Shaping an antibody Fv against an NlpC/P60 domain

An arginine on a loop of the target, met by a pair of aspartates from the antibody's light chain, is the most distinctive residue of this site. The target is an NlpC/P60 domain-containing protein from Micromonosporaceae, and the sequence shown may be just one domain of it. Every structure and binding outcome here comes from computer prediction, and none has been measured.

Target sequence: MPADPPTAAQVLGVARRLHDVVYVWGGVSTYGIDCSGLVHLAWRRFGVRLPRDADDQARATTPLALGEERPGDLYFFARPGRGVHHIGFVSAYPGARRQMLHACYTRRRVIDEPLAGDRADTLVAVHRVSDGRVSALGAD

Starting heavy and light variable domains: VH: EVQLVESGGGLVQPGGSLRLSCAASEITISDDNMRWVRQAPGKGLEWVSDIYKVGATHYADSVKGRFSISRDNSKNTMYLQMSDLRAEDTAVYYCARASGSKDVGASVWGQGTTVTVSS VL: DIQMTQSPASLSASVGDRVTISCQASQDIDEALNWYQHKPGRAPKLLIFDASKLHTGVPSRFSGSGSGTHFTLTISSLQPEDIATYYCLQDYSYPLTFGGGTKVEIK

The predicted pose of the binder on its target:
Amino acid sequence: MPADPPTAAQVLGVARRLHDVVYVWGGVSTYGIDCSGLVHLAWRRFGVRLPRDADDQARATTPLALGEERPGDLYFFARPGRGVHHIGFVSAYPGARRQMLHACYTRRRVIDEPLAGDRADTLVAVHRVSDGRVSALGAD
Amino acid sequence: EVQLVESGGGLVQPGGSLRLSCAASEITISDDNMRWVRQAPGKGLEWVSDIYKVGATHYADSVKGRFSISRDNSKNTMYLQMSDLRAEDTAVYYCARASGSKDVGASVWGQGTTVTVSS
Amino acid sequence: DIQMTQSPASLSASVGDRVTISCQASQDIDEALNWYQHKPGRAPKLLIFDASKLHTGVPSRFSGSGSGTHFTLTISSLQPEDIATYYCLQDYSYPLTFGGGTKVEIK
């Protein structure tokens, strides 16, 4: 039997410790990290190996109805009908404003911030990493 | 050659239901994001619904709660289930491949199927 | 919702003329604007995506430009087969919205 999967709260806790890590395209380390790298690294710390890029992470995780997300779930951003171009952690229960912990190219670092403007307008999906295990698409 | 073929249109009374089909050949619908667009008589094009390859769905406000987009991968077919139909839903309905993660927008379209909602 | 205002609603031009169609977005949509050609009884056809990129197989007389809120489609030398209605479409955010269309005819 594999070990029990981590809780979403535990994974989000690891991701929060990466706050202020600099944004680096293709980065997956504490020296530099990008949006899907943050998600990949946080889950990897618990032995869960998600795919490296955001579109494959969307494919490997379970879609939820918008509004059913919980802290530790994943927000996905895309232009309508286009591929996913950004991902981040749900960092608070949805209320008047959604909150996301993500590696942000514009802010040049990992940051926890409300969804506003373009991010609110391009949110296309919310997913959950089911049982803490992920499909072989991203596995080495 | 790549084709999308719509079917299932027809005449229906207000409040009625209809299911449109979009059968694909030489592409695999499950690999793509898919779209419905409609055109009412004398009007322009109007977006109706998208379905992502990962299952997420989106709808125009005018159809939310009444229309449901889905796909059956074993039949390589996308559906639009329409309920509580209204006169303003009268249109030619087109299905389109909305494209995948690196794509250029909807470049493959069907020829359309006509829905008429009339007493 | 993002409103797309397209002008003119119709135009008439001679073969060989330069034709320009404009599309105005109610908010900044960056370059997330596409142009479609639609002929009666036919499927819509993608001409230009992401404001200025020519779709494969589309004649080079078609070009697009713009960013932010103002966009244009240009036909450098109108041909008889270009008789159609042209639509802009924003794919910046849901819901997707089309312009009202521009009907192009030959004099």
């Amino acid at each position: 039997m594999p070990a029990d999967p981590p809780t979403a709260a535990q994974v989000l806790g690891v991701a929060r410790r990466l706050h202020d890590v600099v944004y680096v395209w293709g980065g997956v380390s504490t020296y530099g990290i990008d949006c899907s790298g943050l998600v990949h690294l946080a889950w990897r710390r618990f032995g869960v190996r998600l795919p490296r890029d955001a579109d494959d992470q969307a494919r490997a995780t379970t879609p939820l109805a918008l509004g059913e997300e919980r802290p530790g779930d994943l927000y996905f951003f895309a232009r309508p009908g286009r591929g996913v171009h950004h991902i981040g952690f749900v960092s608070a229960y949805p209320g008047a404003r959604r909150q996301m912990l993500h590696a942000c190219y514009t802010r040049r670092r990992v940051i926890d911030e409300p969804l506003a403007g373009d991010r609110a307008d391009t949110l296309v999906a919310v997913h959950r990493v089911s049982d803490g295990r992920v499909s072989a698409l991203g596995a080495d | 050659e790549v084709q999308l073929v719509e079917s299932g249109g027809g005449l229906v009374q207000p409040g009625g239901s209809l299911r449109l089909s979009c059968a694909a050949s030489e592409i695999t619908i499950s690999d793509d994001n898919m779209r419905w667009v409609r055109q009412a008589p004398g009007k322009g094009l109007e977006w109706v619904s998208d379905i992502y390859k990962v299952g997420a769905t989106h709808y125009a406000d005018s159809v939310k709660g009444r229309f449901s987009i889905s796909r059956d991968n074993s039949k390589n077919t996308m559906y639009l289930q329409m309920s509580d139909l209204r006169a303003e839903d009268t249109a030619v309905y087109y299905c389109a491949r909305a494209s995948g993660s690196k794509d250029v927008g909807a470049s493959v379209w069907g020829q359309g199927t006509t829905v008429t909602v009339s007493s | 919702d993002i409103q797309m205002t397209q002008s003119p609603a119709s135009l008439s031009a001679s073969v060989g003329d330069r034709v320009t169609i404009s599309c105005q977005a109610s908010q900044d949509i960056d370059e997330a604007l596409n142009w479609y050609q639609h002929k009666p009884g036919r499927a819509p056809k993608l001409l230009i995506f992401d404001a200025s990129k020519l779709h494969t197989g589309v004649p080079s007389r078609f070009s697009g430009s713009g960013s932010g809120t103002h966009f244009t489609l240009t036909i450098s030398s109108l041909q008889p087969e270009d008789i159609a209605t042209y639509y802009c479409l924003q794919d910046y955010s849901y819901p997707l919205t089309f312009g009202g269309g521009t009907k192009v005819e030959i004099k």

Numbering runs sequentially along each chain and follows no antibody scheme. Antibody residues are labelled heavy or light, and all others belong to the target.

The arginine is Arg82, which forms salt bridges with light Asp50 and light Asp91. Its loop, running from Ala78 to Val84, is contacted by both chains. Around it lie a helix bearing Ala58 and Arg59, a helical stretch bearing Asp118, Asp121 and Thr122, and a strand bearing Val124 and His127. Each mutant is made from the best design so far, the incumbent, and compared with it.

Mutant 1. Heavy Asn33Gln, in CDR-H1, is expected to be a weaker binder than the starting design. The asparagine lies against Gly81 and hydrogen-bonds to its backbone, whereas the glutamine mutant cannot be placed reliably on the target. Glutamine offers the same amide on a longer stalk, which may overshoot a partner so close. The asparagine stays.

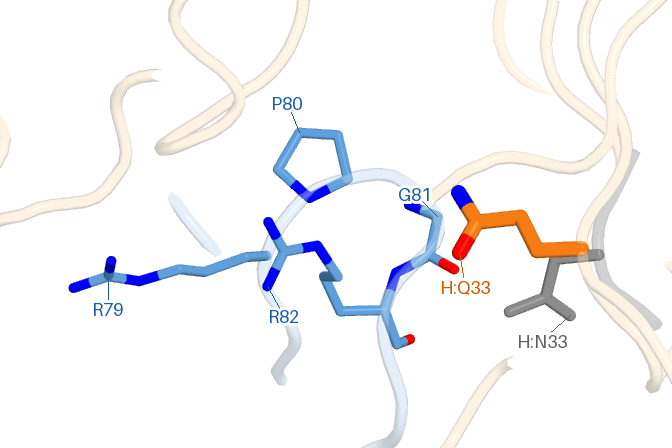
Heavy Asn33Gln, laid onto the earlier design's pose beside target Arg79, Pro80, Gly81 and Arg82, with the old side chain gray, the new one orange and the target's residues blue. In every panel, a dashed line is a polar contact in that particular model; only those that persist from model to model count as bonds in the text.

Mutant 2. Heavy Val54Ile, heavy Gly100Ser and light Leu96Val together raise the predicted affinity. In CDR-H2, heavy Ile54 keeps the valine's packing on Ala58 and His127 but not on Arg59. In CDR-H3, heavy Gly100 only grazed Arg82, and the serine has no consistent partner. In CDR-L3, light Val96 rests on Pro80 as the leucine did. These contacts neither explain the gain nor single out one replacement, and all three pass into the new incumbent.

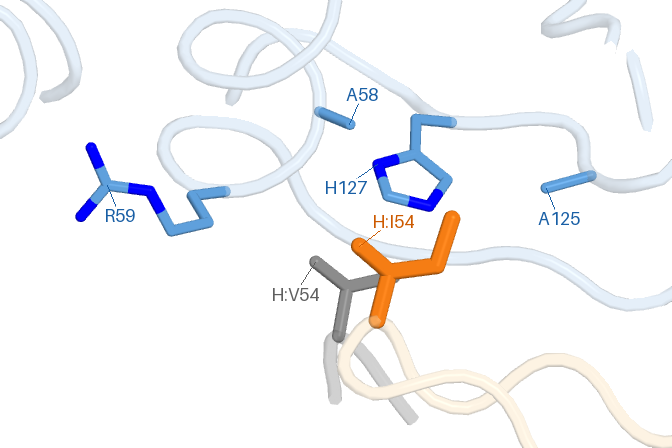
Heavy Val54Ile with target Ala58, Arg59, Ala125 and His127.

Mutant 3. Light Ser93Tyr, in CDR-L3, scores above the incumbent. The serine touched only Asp121, while the tyrosine lies across Asp118, Asp121 and Thr122 and hydrogen-bonds to Asp118. A broad ring tipped with a hydroxyl probably suits this polar, acidic surface. Next door, light Tyr92 gains packing and a backbone hydrogen bond with Arg79. The heavy chain gives up some contacts: heavy Arg35 and heavy His58 lose their bonds to the backbone of Pro80 and Val124 respectively, and heavy Ile54 leaves His127. The tyrosine is carried forward.

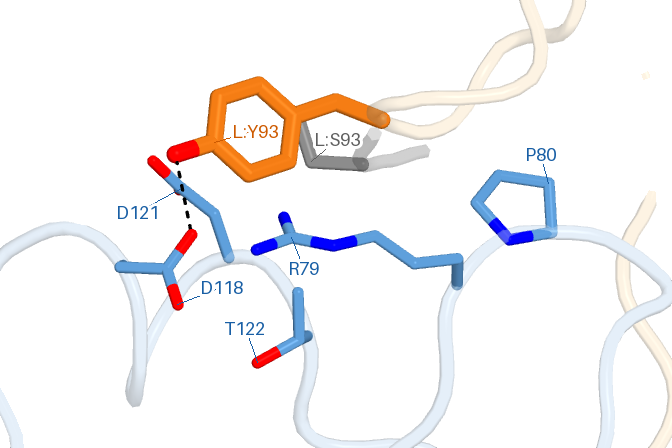
Light Ser93Tyr with target Arg79, Pro80, Asp118, Asp121 and Thr122.

Mutant 4. With heavy Ile54Val, which restores the starting residue, predicted affinity is much lower. Both side chains pack on Ala58, so the contacts do not account for so large a drop. Isoleucine's extra carbon may fill the space beside the helix more completely. The comparison supports isoleucine in the present background, and it is retained.

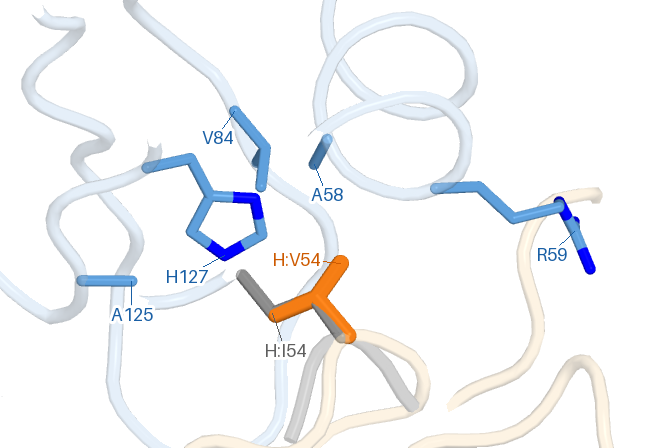
Heavy Ile54Val with target Ala58, Arg59, Val84, Ala125 and His127.

Mutant 5. The combination of heavy Arg35Gly, light Tyr93Arg and light Tyr94Val scores far below the incumbent. Heavy Arg35 only brushed Pro80 and Gly81, but light Tyr93 covered the Asp118 patch, and light Tyr94 packed on Pro80 and bonded to the Gly81 backbone. The mutant has no dependable binding pose. Arginine might seem a natural partner for aspartates, yet this set also removes two aromatic rings and leaves a glycine where a long side chain stood. The blame cannot be divided, and none of the three is kept.

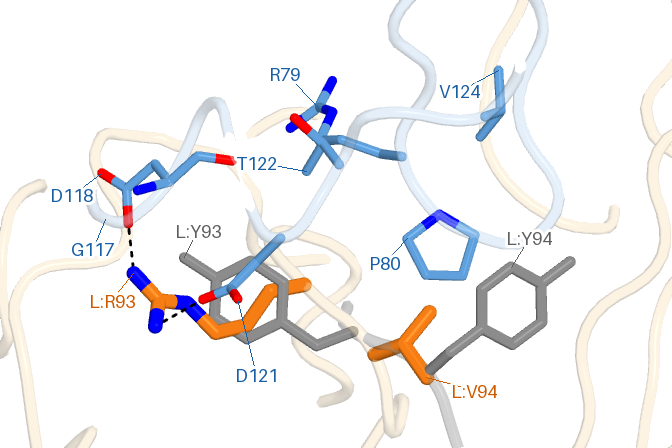
Light Tyr93Arg and light Tyr94Val with target Arg79, Pro80, Gly117, Asp118, Asp121, Thr122 and Val124.

Mutant 6. Heavy Tyr52Val, in CDR-H2, gives what is expected to be a weaker binder. The tyrosine packs on Ala78, Gly81 and Val124 and hydrogen-bonds to the backbone of Arg79 and Gly81. Valine, short and without a hydroxyl, makes no lasting contact. Heavy Asn33, heavy Ala98 and light Tyr94 also lose interactions with Gly81, although heavy Ile54 picks up Phe76. The tyrosine, which remains, appears to hold the loop in place for its neighbours.

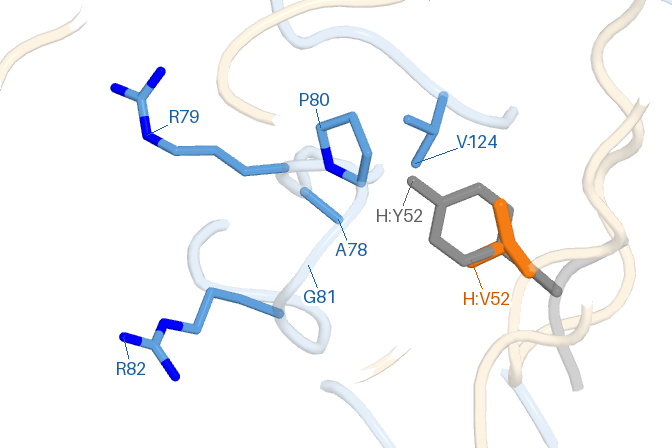
Heavy Tyr52Val with target Ala78, Arg79, Pro80, Gly81, Arg82 and Val124.

Mutant 7. Predicted affinity falls sharply with heavy Asp50Ser, in CDR-H2. In the incumbent this aspartate hydrogen-bonds to the backbone of Gly81, and with serine no trustworthy arrangement of the complex emerges. Serine can form hydrogen bonds too, but it is shorter and uncharged, so it may be unable to stand in for the carboxylate. The incumbent is unchanged.

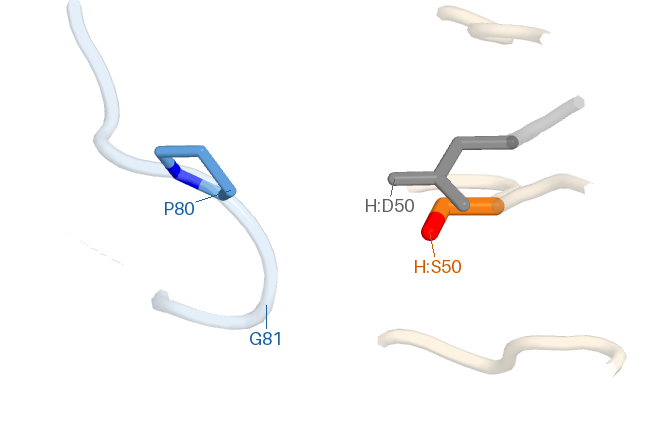
Heavy Asp50Ser with target Pro80 and Gly81.

Mutant 8. Light Val96His is expected to bind far more weakly. The valine sits against the ring of Pro80, and the histidine mutant cannot be docked with any certainty. Both leucine and valine have packed here, which suggests that this spot suits an aliphatic group and has little tolerance for a rigid, polar ring. Valine is kept.

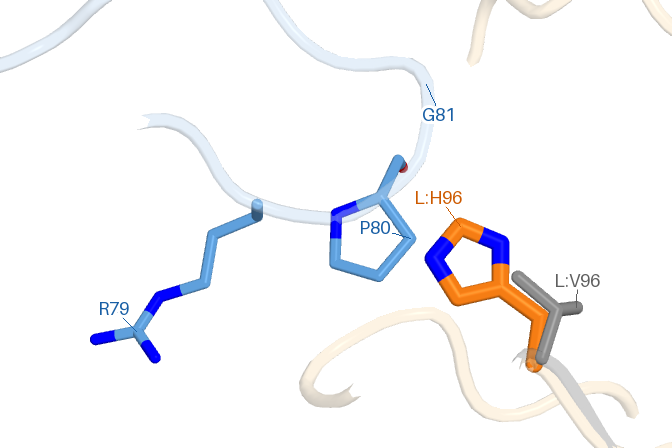
Light Val96His, laid onto the earlier design's pose, with target Arg79, Pro80 and Gly81.

Mutant 9. Heavy Asp50Phe scores well below the incumbent, by a wide margin. Phenylalanine has no side-chain group to replace the bond to Gly81, and again the pose is uncertain. Since a small polar residue and a large nonpolar one both fare badly, the position probably depends on aspartate's particular reach and charge. The aspartate stays.

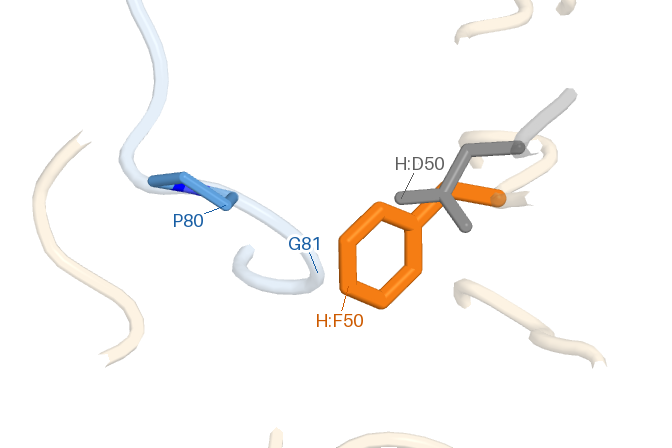
Heavy Asp50Phe with target Pro80 and Gly81.

Mutant 10. Light Ala32Tyr, in CDR-L1, is expected to be a stronger binder. The alanine touched Arg79 in the starting design but has no stable contact in the incumbent. Tyrosine reaches both Arg79 and Arg82 and packs against them. Aromatic rings pair well with arginine's flat guanidinium group and long aliphatic stem, a likely source of the gain. This mutant becomes the incumbent.

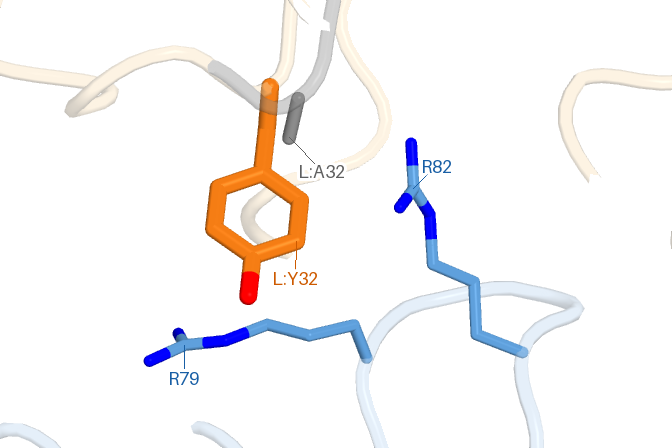
Light Ala32Tyr with target Arg79 and Arg82.

Mutant 11. For heavy Ile54Pro, predicted affinity is lower. Isoleucine now packs on Ala58 and Val84, while proline packs on Ala58 and His127. Nearby, heavy Ala56 gains contact with Ala125, and heavy His58 and light Tyr94 gain contact with Val124. However, heavy Asp50 loses its bond to Gly81, and heavy Tyr52 no longer packs there. The binder seems to trade some hold on the loop for contact with the strand. Like valine, proline is smaller than isoleucine and may fill the space less well, so isoleucine remains.

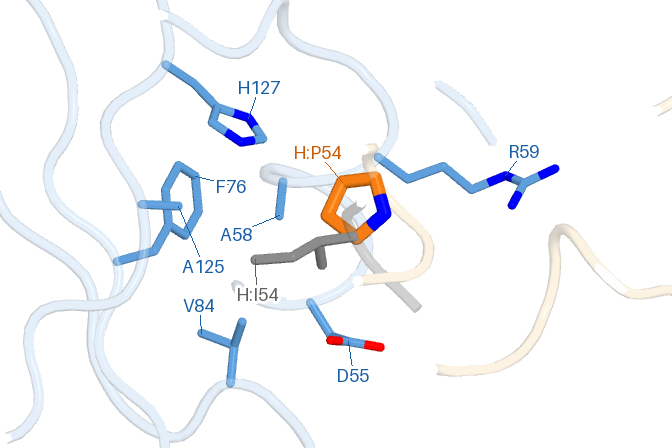
Heavy Ile54Pro with target Asp55, Ala58, Arg59, Phe76, Val84, Ala125 and His127.

Mutant 12. Heavy His58Phe, in CDR-H2, scores above the incumbent. The histidine made only glancing contact with Val124, whereas phenylalanine packs against it, plausibly because a nonpolar ring better matches a valine. The gain comes even though heavy Asn33 loses its hydrogen bonds to the backbone of Gly81 and Arg82. Phenylalanine is adopted.

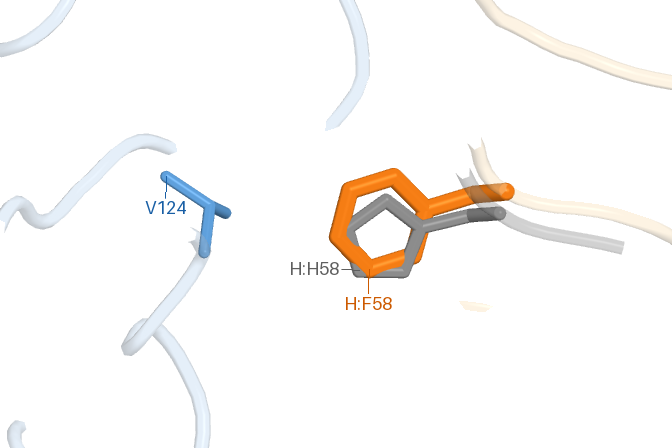
Heavy His58Phe with target Val124.

Mutant 13. Heavy Phe58Tyr lowers the predicted affinity. Either ring packs on Val124, so the contacts leave the difference unexplained. The added hydroxyl may be shielded from water without finding a partner, which would agree with the preference for phenylalanine over polar histidine. The incumbent keeps phenylalanine.

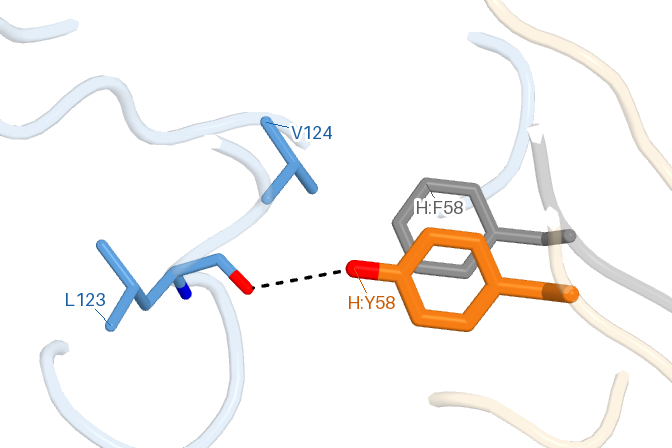
Heavy Phe58Tyr with target Leu123 and Val124.

Mutant 14. Light Tyr92Ser, in CDR-L3, is expected to be a weaker binder. The serine preserves the hydrogen bond from its own backbone to Arg79 and adds a side-chain bond, but the tyrosine's packing on that arginine disappears. Covering Arg79 with a ring seems to be worth more than an extra polar contact. The tyrosine is retained.

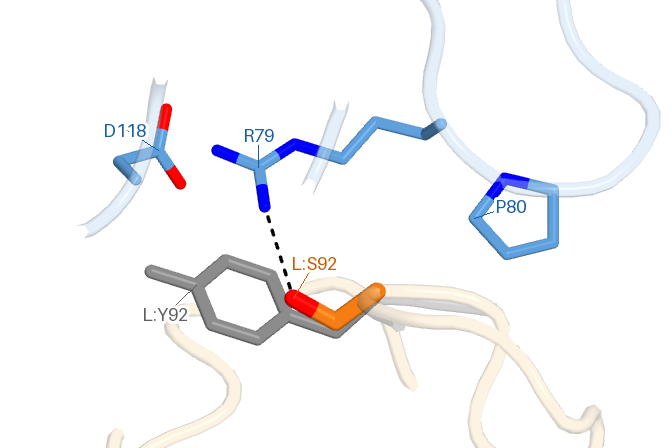
Light Tyr92Ser with target Arg79, Pro80 and Asp118.

Mutant 15. When heavy Ser99Glu, light Tyr92Pro and light Tyr93Gln are made together, predicted affinity is far lower. In the incumbent, heavy Ser99 in CDR-H3 bonds to the Gly81 backbone, light Tyr92 holds Arg79, and light Tyr93 spans Asp118, Asp121 and Thr122. No convincing pose is found for the mutant. Glutamate could crowd the loop, proline restricts the backbone and lacks its amide hydrogen, and glutamine has no ring to lay on the helix. Any of these might contribute, and the set is discarded.

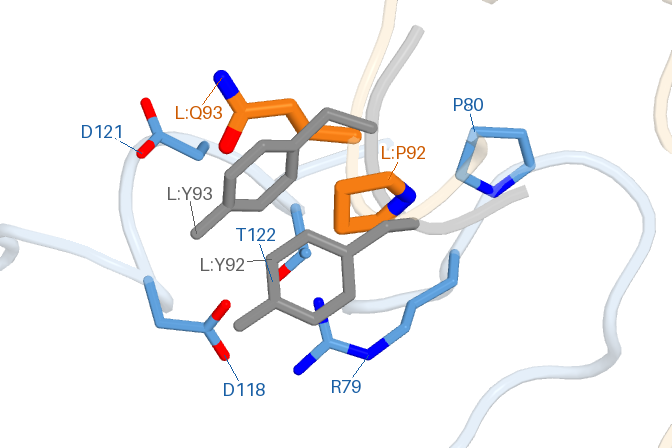
Light Tyr93Gln and light Tyr92Pro with target Arg79, Pro80, Asp118, Asp121 and Thr122.

The best design overall is mutant 12, which is expected to be a much stronger binder than the start and has a confidently modelled interface. It carries heavy Val54Ile, His58Phe and Gly100Ser, together with light Ala32Tyr, Ser93Tyr and Leu96Val.

Final heavy and light variable domains: VH: EVQLVESGGGLVQPGGSLRLSCAASEITISDDNMRWVRQAPGKGLEWVSDIYKIGATFYADSVKGRFSISRDNSKNTMYLQMSDLRAEDTAVYYCARASSSKDVGASVWGQGTTVTVSS VL: DIQMTQSPASLSASVGDRVTISCQASQDIDEYLNWYQHKPGRAPKLLIFDASKLHTGVPSRFSGSGSGTHFTLTISSLQPEDIATYYCLQDYYYPVTFGGGTKVEIK

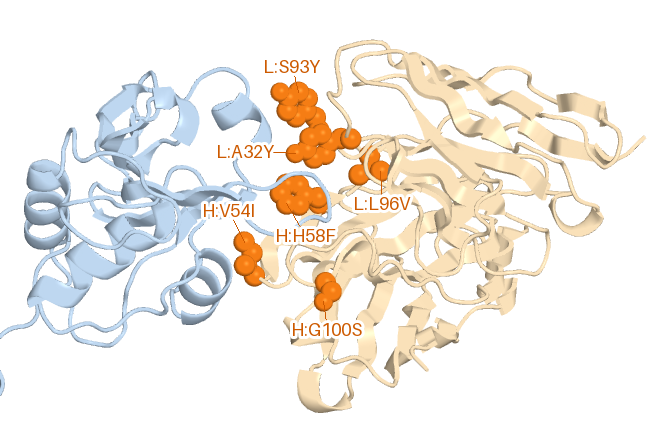
The whole final complex, with the target pale blue, the binder pale orange and the side chains that differ from the start shown as orange spheres.

For this target, the predictions favor a close polar fit around the backbone of Gly81. Heavy Asp50, heavy Tyr52, heavy Ser99 and light Tyr94 hydrogen-bond to it, heavy Asn33 lies against it, and aliphatic light Val96 rests on neighbouring Pro80. The loop's arginines take both acids and aromatic rings: light Asp50 and light Asp91, neither of which was varied, pair with Arg82, while light Tyr32 and light Tyr92 pack on Arg79, the former also reaching Arg82.

Beyond the loop, the predictions favor side chains that fill space and match the local surface. That means tyrosine at light 93 over the acidic Asp118 patch, isoleucine at heavy 54 against Ala58 and Val84, and phenylalanine at heavy 58 against Val124. They argue against lengthening heavy Asn33, replacing heavy Asp50, putting a polar ring at light 96 or heavy 58, and exchanging the contacting tyrosines or heavy Ile54 for smaller residues.